The target was the flagellar basal-body rod protein FlgC from Alphaproteobacteria.

Target sequence: MIMDAMQISRSGLDVEWQRLQIIAQNLANVDTSKTVTGTSYRALRLVSGPAENFADVVARKGVPVRPTGVKVLGIEAQPGGVRRVYDPNDPQADAKGFVSYPAIDHAGEMTLLIRTSRAYEANLTAMSIAHQMYARALDFGKQA

Starting binder sequence: VTAEDLFKLADGLYERVDAFTKILDKFRKSGSEDDEKEAKKKKKEVVDQLIKLIAAFKEWRKEQ

The two are predicted to dock like this:
């Protein structure tokens, strides 16, 4: 249905916009050795999934529920920990002369950025098409 | 903010990512301090453009 397509595209836009913000945060913090709490900054990732919730699944008595789009399920640390760089003159260096930085793969983050931005554009295009189709359906219902 | 503005900002983002990728590859081969400085500059340009795109998407969303 046209409204379902608009809902799915809108939920996708919201998810990808949040993912862009997390990517921006990771890239801005790639050289951050410590947070305000004294621990190393850890790269984050957005976890997303279907917008269908458990109550809707349980209430479904043999009638398939159409996909309702996506939503943010949470934000978690990326795997990979920290990387240690020998720089004994850095004020953040430990007793052995190593500074701890987030284990961020620059190329991987840039790839994710491109894919995320392209997904956002695709959702924007799909939403625009669905909006045009909905507007045409309303005009068709009006007897001119 | 129009959808055309958003697509132009996204194109600008892709160009800056491409530039960063090229200088990063060069730095990984050369190891030079000059290439490292240029790579850091290009990374900042990517982040700045991304922030612009994020803000523009937010404004466009409000207008819908």
């Amino acid at each position: 249905m046209i409204m379902d397509a608009m809902q799915i595209s809108r939920s996708g836009l919201d998810v990808e916009w949040q993912r862009l913000q997390i990517i921006a945060q990771n890239l801005a913090n790639v050289d951050t050795s410590k947070t305000v709490t004294g621990t190393s900054y850890r790269a984050l990732r957005l976890v997303s999934g279907p917008a269908e919730n458990f109550a809707d699944v349980v209430a479904r008595k043999g009638v398939p529920v159409r996909p309702t789009g996506v939503k943010v399920l949470g934000i978690e640390a990326q795997p990979g920990g920290v990387r240690r760089v020998y720089d004994p003159n850095d004020p953040q260096a430990d007793a052995k002369g190593f500074v701890s930085y987030p284990a961020i793969d620059h190329a991987g983050e840039m790839t994710l950025l491109i894919r995320t931005s392209r997904a956002y554009e695709a959702n924007l295009t799909a939403m625009s098409i669905a909006h045009q189709m909905y507007a045409r359906a309303l005009d068709f219902g009006k007897q001119a | 903010v129009t959808a055309e503005d958003l697509f132009k900002l996204a194109d600008g983002l892709y160009e800056r990512v491409d530039a960063f990728t090229k200088i990063l590859d060069k730095f990984r081969k050369s190891g030079s301090e000059d290439d490292e400085k240029e790579a850091k500059k290009k990374k900042k340009e990517v982040v700045d453009q991304l922030i612009k795109l994020i803000a523009a998407f937010k404004e466009w969303r409000k207008e819908q």

All structures and binding outcomes described here were computed, and none was measured in an assay.

## Mutant 1

The edit was glutamate in place of Arg61, a second-helix binder residue that formed a salt bridge with target Asp14 and lay against the like-charged Arg10. It appeared detrimental to predicted binding. The mutant could not be placed reliably on the target, possibly because Asp14 repelled the new carboxylate.

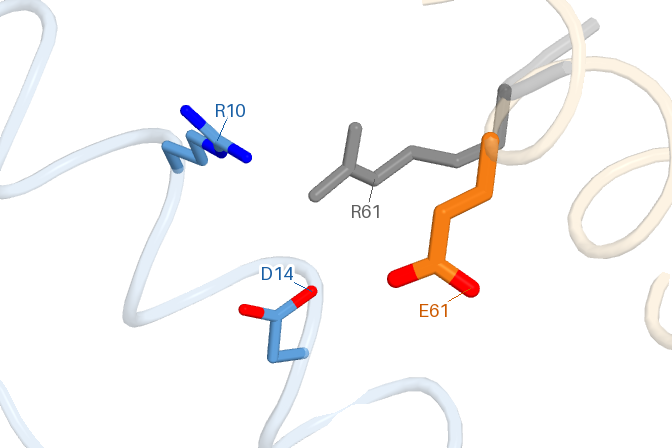
Glutamate in place of Arg61 near target Arg10 and Asp14, with the old side chain gray, the new one orange and target residues blue. The close-ups each come from a single predicted structure, whose polar contacts are dashed; the text counts only contacts that most of the models share.

## Mutant 2

Lysine was put in place of Arg28, a first-helix residue with no persistent target contact. With this edit, binding was predicted to stay about the same. Lysine likewise remained off the interface and conserved the charge.

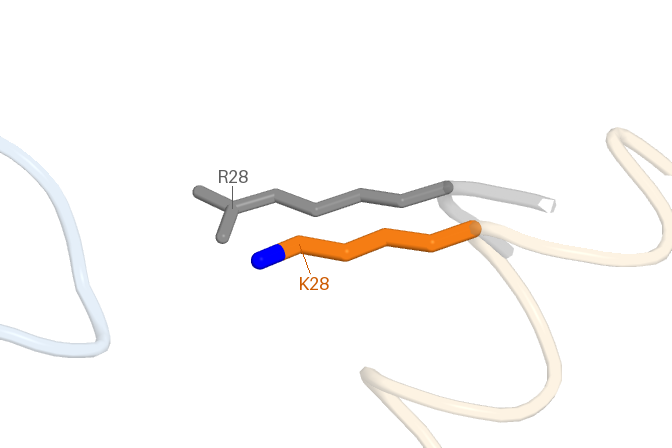
Lysine in place of Arg28, with no target residue near enough to draw.

## Mutant 3

Leucine was put in place of Val17, which met target Met110 and Ile114 from the first helix. The mutant's modelled interaction was weaker than that of the template, the leading design at the time. No dependable binding arrangement emerged, suggesting that this hydrophobic site had little room for a longer side chain.

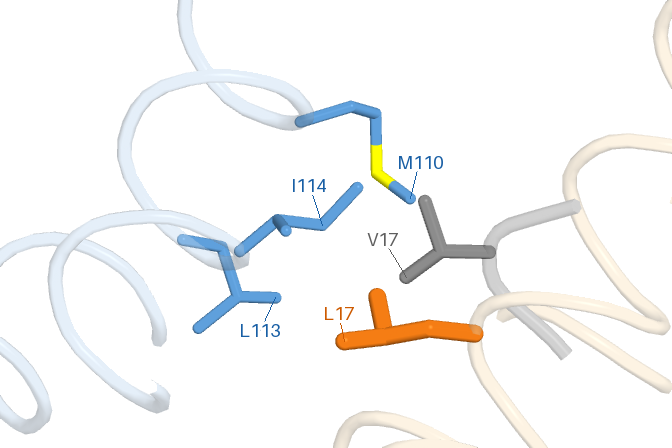
Leucine in place of Val17, with target Met110, Leu113 and Ile114.

## Mutant 4

Histidine was put in place of Phe57, which rested against target Trp17 and Tyr120. This made for a far better predicted binder, and the mutant became the template. Histidine kept both contacts, reached target Leu13 and hydrogen-bonded to Tyr120. Binder Leu50 and Leu53 gained contact with target Ile23 and Leu20, respectively, while binder Tyr14 lost its hydrogen bond to target Ser117. Removing the bulkier phenyl ring may have let the second helix settle more closely.

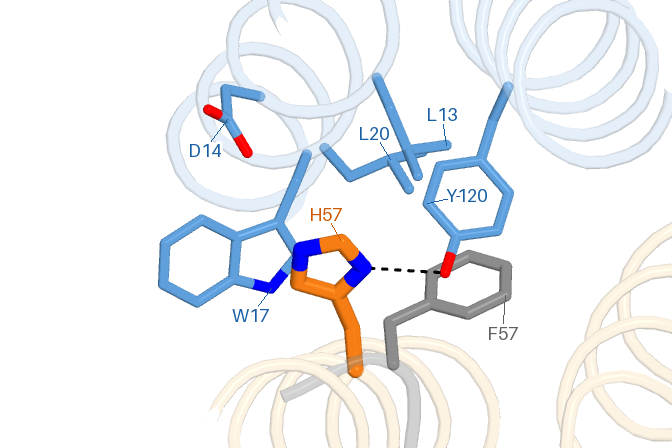
Histidine in place of Phe57, with target Leu13, Trp17 and Tyr120.

## Mutant 5

Phenylalanine was put in place of Leu50, which sat among target Leu20, Ile23, Ala24 and Leu113. The edit appeared highly detrimental to predicted binding. The mutant's position on the target was uncertain, and the rigid ring probably overfilled a pocket suited to leucine.

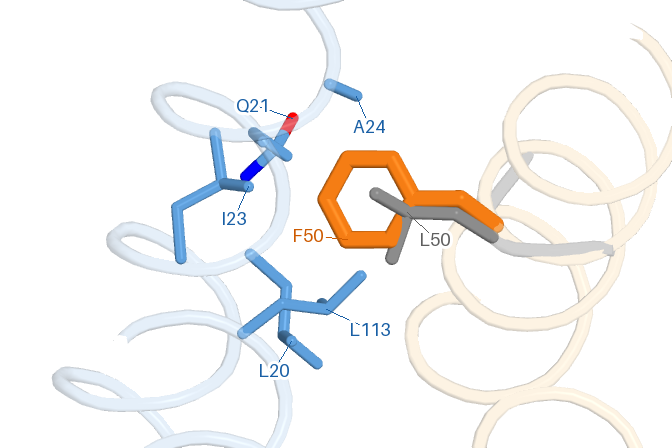
Phenylalanine in place of Leu50, overlaid on the template's pose, with target Leu20, Ile23, Ala24 and Leu113.

## Mutant 6

Lysine was put in place of Ala10, which touched target Glu121 from the first helix. With this edit, binding was predicted to weaken. Lysine nevertheless formed a salt bridge with Glu121, and binder Tyr14 gained a hydrogen bond to the backbone of target Arg118, although binder Leu53 left target Leu20. The cost of partly burying a charge may have outweighed the new pairing.

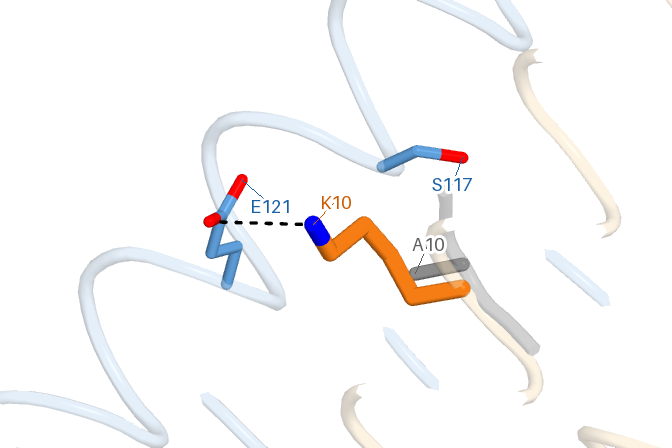
Lysine in place of Ala10, with target Ser117 and Glu121.

## Mutant 7

Leucine was put in place of Val47, a second-helix residue touching target Leu27. The modelled interaction was stronger than the template's, and the edit was carried forward. Leucine contacted target Ala24 and Ala28, plausibly filling the space above their small side chains. Hydrogen bonds also appeared from binder Tyr14 to the target's Arg118 backbone and from binder Lys43 to target His106.

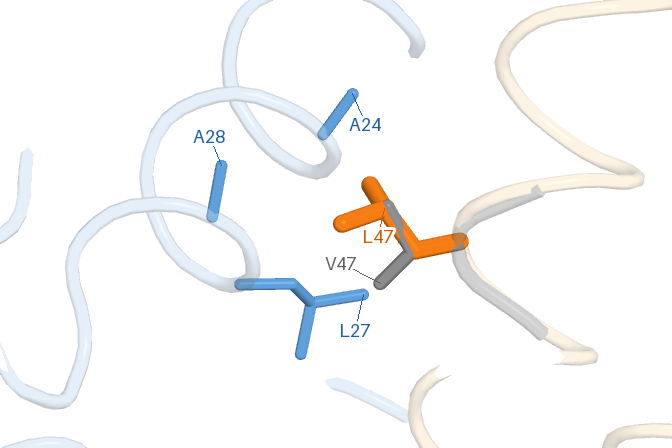
Leucine in place of Val47, with target Ala24, Leu27 and Ala28.

## Mutant 8

Alanine was put in place of Lys58, which lay against target Trp17. This made for an essentially unchanged binder in the predictions. Alanine still touched Trp17, so the lysine's length and charge seemed dispensable.

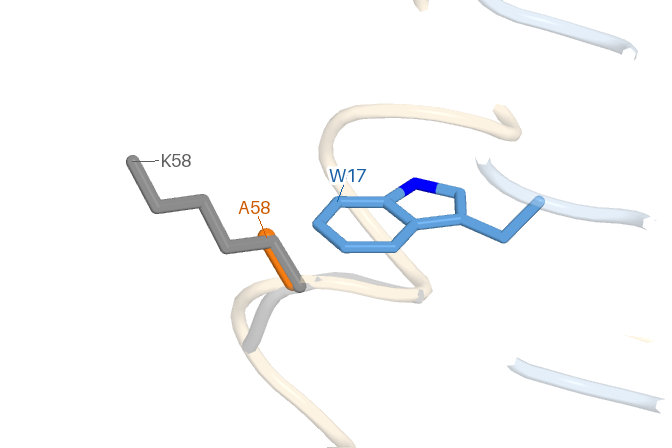
Alanine in place of Lys58, with target Trp17.

## Mutant 9

Tryptophan was put in place of the newly introduced Leu47, which covered target Ala24 and Ala28. The edit appeared detrimental to predicted binding. Tryptophan kept these contacts and added target Leu27, and hydrogen bonds formed from binder His57 to target Asp14 and from the binder's Asp11 backbone to target Glu121. However, binder Tyr14 lost contact with target Ser117 and its hydrogen bonds to Arg118 and Glu121. The large indole may have shifted the whole binder.

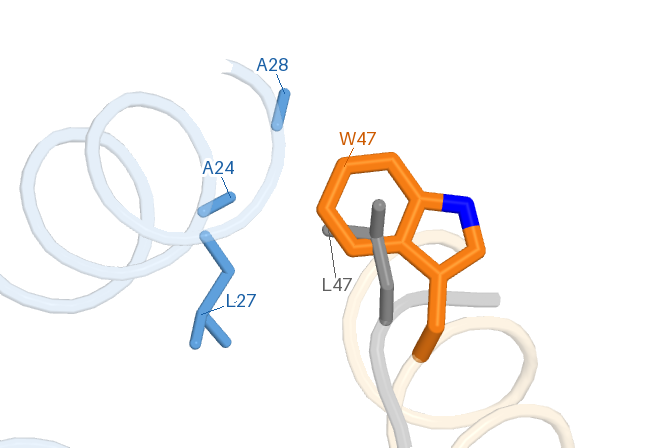
Tryptophan in place of Leu47, with target Ala24, Leu27 and Ala28.

## Mutant 10

Arginine was put in place of Lys58, beside target Trp17. With this edit, binding was expected to stay about the same. Arginine retained the contact, and any attraction between its cation and the aromatic ring seemed to add little.

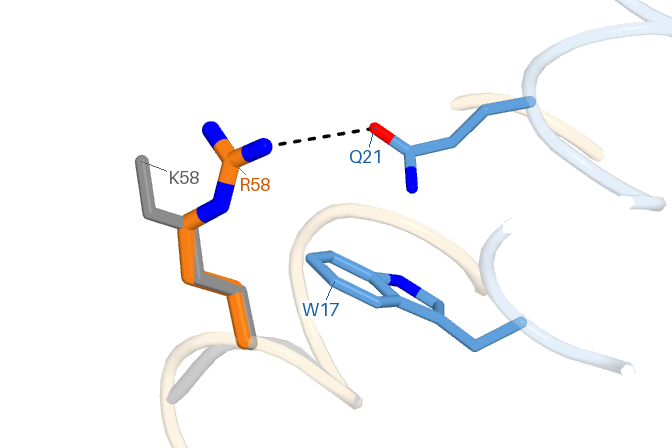
Arginine in place of Lys58, with target Trp17 and Gln21.

## Mutant 11

Phenylalanine was put in place of Ala10, next to target Glu121. The modelled interaction roughly matched the template's. The ring additionally reached target Leu20, Ser117 and Tyr120, but binder Phe7, Val17 and Leu53 lost contact with target Thr125, Leu113 and Leu20, respectively. Gains and losses may have cancelled, and bulk alone seemed unlikely to explain the earlier lysine result.

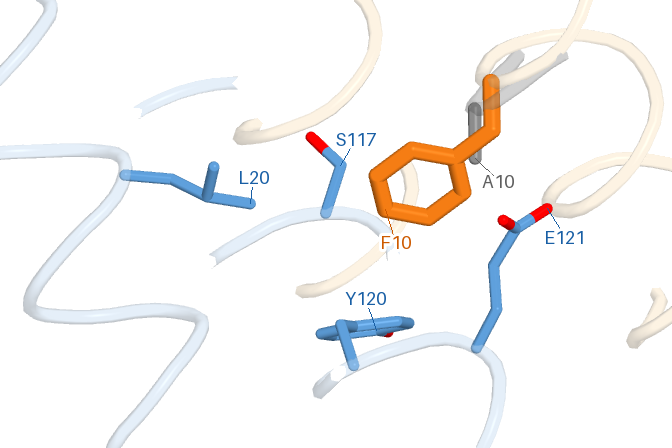
Phenylalanine in place of Ala10, with target Leu20, Ser117, Tyr120 and Glu121.

## Mutant 12

Arginine was put in place of Lys43, a second-helix residue hydrogen-bonded to target His106. This made for a better predicted binder, which became the template. Arginine kept the hydrogen bond and also lay against Val30 in a target loop. Its reach and broad guanidinium group probably let it serve both partners.

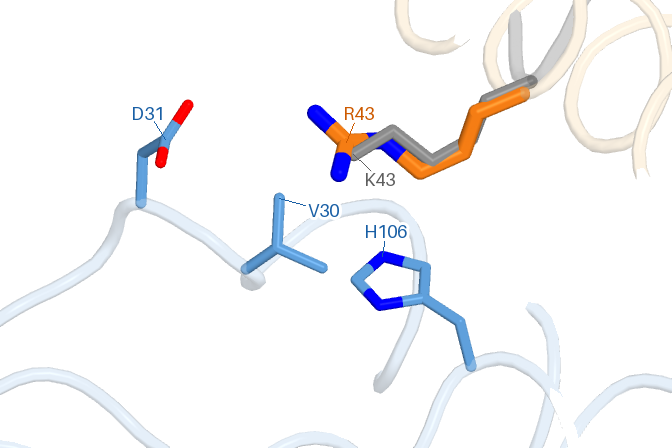
Arginine in place of Lys43, with target Val30, Asp31 and His106.

## Mutant 13

Methionine was put in place of Phe7, which met target Glu121, Leu124 and Thr125. The edit appeared inconsequential for predicted binding. Methionine lost only Thr125, suggesting that a flexible hydrophobic chain could stand in for the ring.

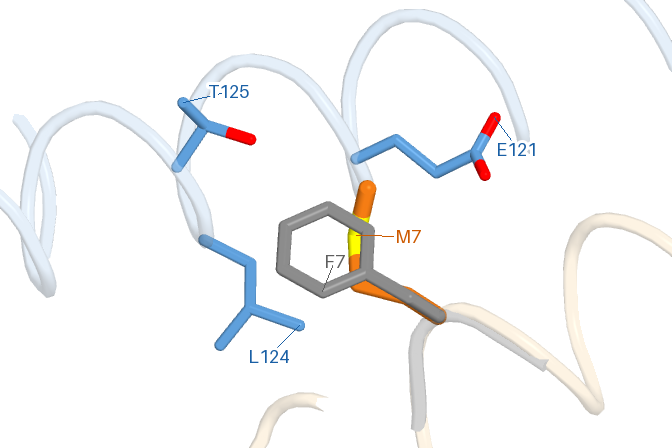
Methionine in place of Phe7, with target Glu121, Leu124 and Thr125.

## Mutant 14

Glycine was put in place of binder Leu13, which touched target Leu113. With this edit, binding was predicted to remain about level. Glycine made no lasting target contact, and binder Tyr14 lost a hydrogen bond to target Ser117, which the template had regained. Both interactions were apparently dispensable, although glycine generally destabilizes helices.

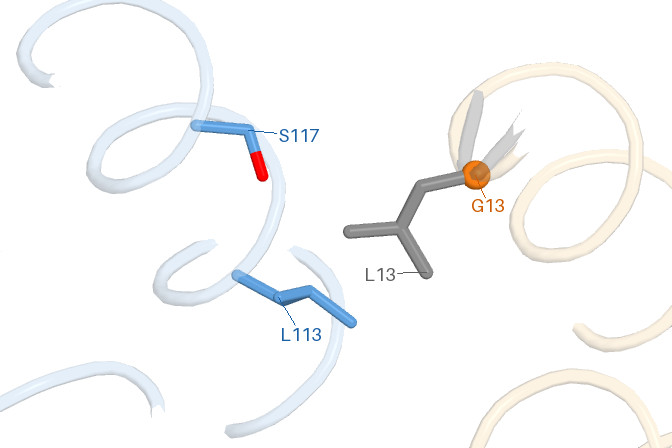
Glycine in place of binder Leu13, with target Leu113 and Ser117.

## Mutant 15

Alanine was put in place of Arg61, which still paired with target Asp14 and lay close to Arg10. The modelled interaction was comparable to the template's. Alanine only grazed Arg10, so losing the salt bridge may have been offset by relief of repulsion. The earlier glutamate result, though obtained on another template, thus more likely reflected the added negative charge than the missing arginine.

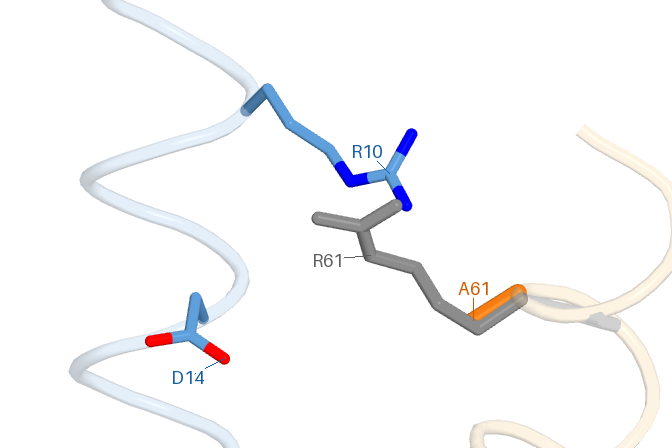
Alanine in place of Arg61, with target Arg10 and Asp14.

## Mutant 16

Methionine was put in place of His57, which touched target Leu13, Trp17 and Tyr120 and hydrogen-bonded to the tyrosine. This made for a virtually unchanged predicted binder. Methionine contacted target Trp17, Leu20 and Tyr120 without the hydrogen bond, while binder Leu53 withdrew from Leu20 and Tyr120. Histidine's earlier advantage over phenylalanine may therefore have owed more to fit than to hydrogen bonding.

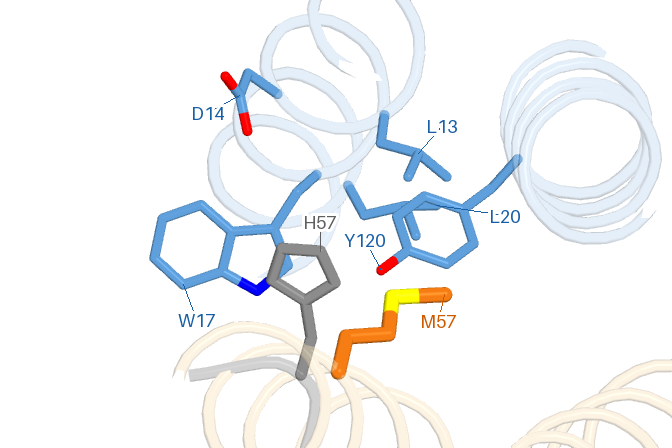
Methionine in place of His57, with target Leu13, Trp17, Leu20 and Tyr120.

## Mutant 17

Leucine was put in place of Ile54, which met target Trp17, Leu20 and Gln21 and shared a backbone hydrogen bond with Trp17. The edit appeared inconsequential for predicted binding. Leucine preserved these interactions, as might be expected of an isomer, although binder Leu53 and Lys58 lost contact with target Leu20 and Trp17, respectively.

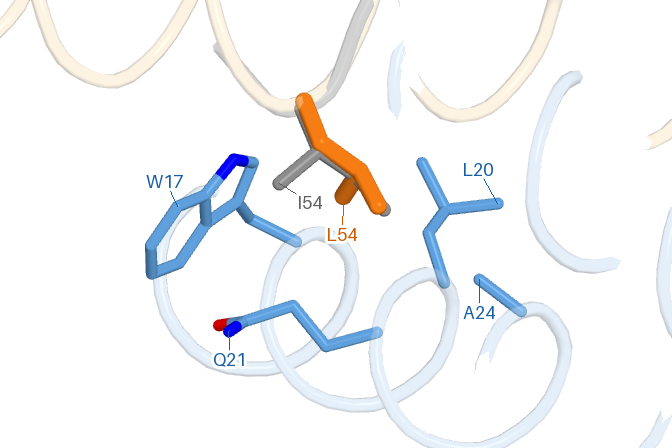
Leucine in place of Ile54, with target Trp17, Leu20, Gln21 and Ala24.

## Final design

Mutant 12 was the best design overall, carrying histidine in place of Phe57, leucine in place of Val47 and arginine in place of Lys43. Its interface was modelled with confidence, and it was predicted to bind far better than the starting design.

Final binder sequence: VTAEDLFKLADGLYERVDAFTKILDKFRKSGSEDDEKEAKKKRKEVLDQLIKLIAAHKEWRKEQ

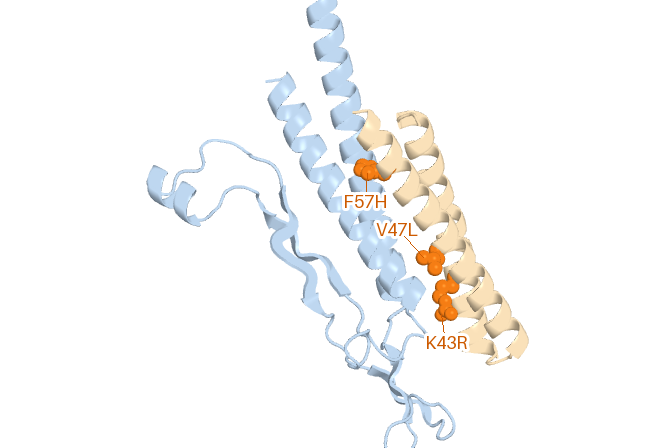
The final complex, with the target pale blue, the binder pale orange and side chains differing from the start as orange spheres.

## What the predictions favored

The predictions favored a largely hydrophobic interface with closely matched side-chain sizes. On the binder's second helix, this meant leucine at 47 over target Ala24 and Ala28, leucine at 50 between target Leu20 and Leu113, and isoleucine or leucine at 54 beside target Trp17. Position 57 suited histidine or methionine near target Tyr120, and position 43 suited arginine spanning target Val30 and His106.

On the first helix, valine was preferred at 17, against target Met110 and Ile114. Binder Tyr14 supplied hydrogen bonds around target Ser117, Arg118 and Glu121, and binder Trp60 covered target Leu13, Leu124 and Met127, but neither was edited, so their importance remained an inference. Binder positions 7, 13, 28 and 58 tolerated the replacements tried.

The predictions disfavored excess bulk, namely leucine at 17, tryptophan at 47 and phenylalanine at 50 or 57. They also disfavored lysine at 10 and glutamate at 61, although both positions accepted an uncharged replacement. An added contact or salt bridge did not by itself improve predicted binding.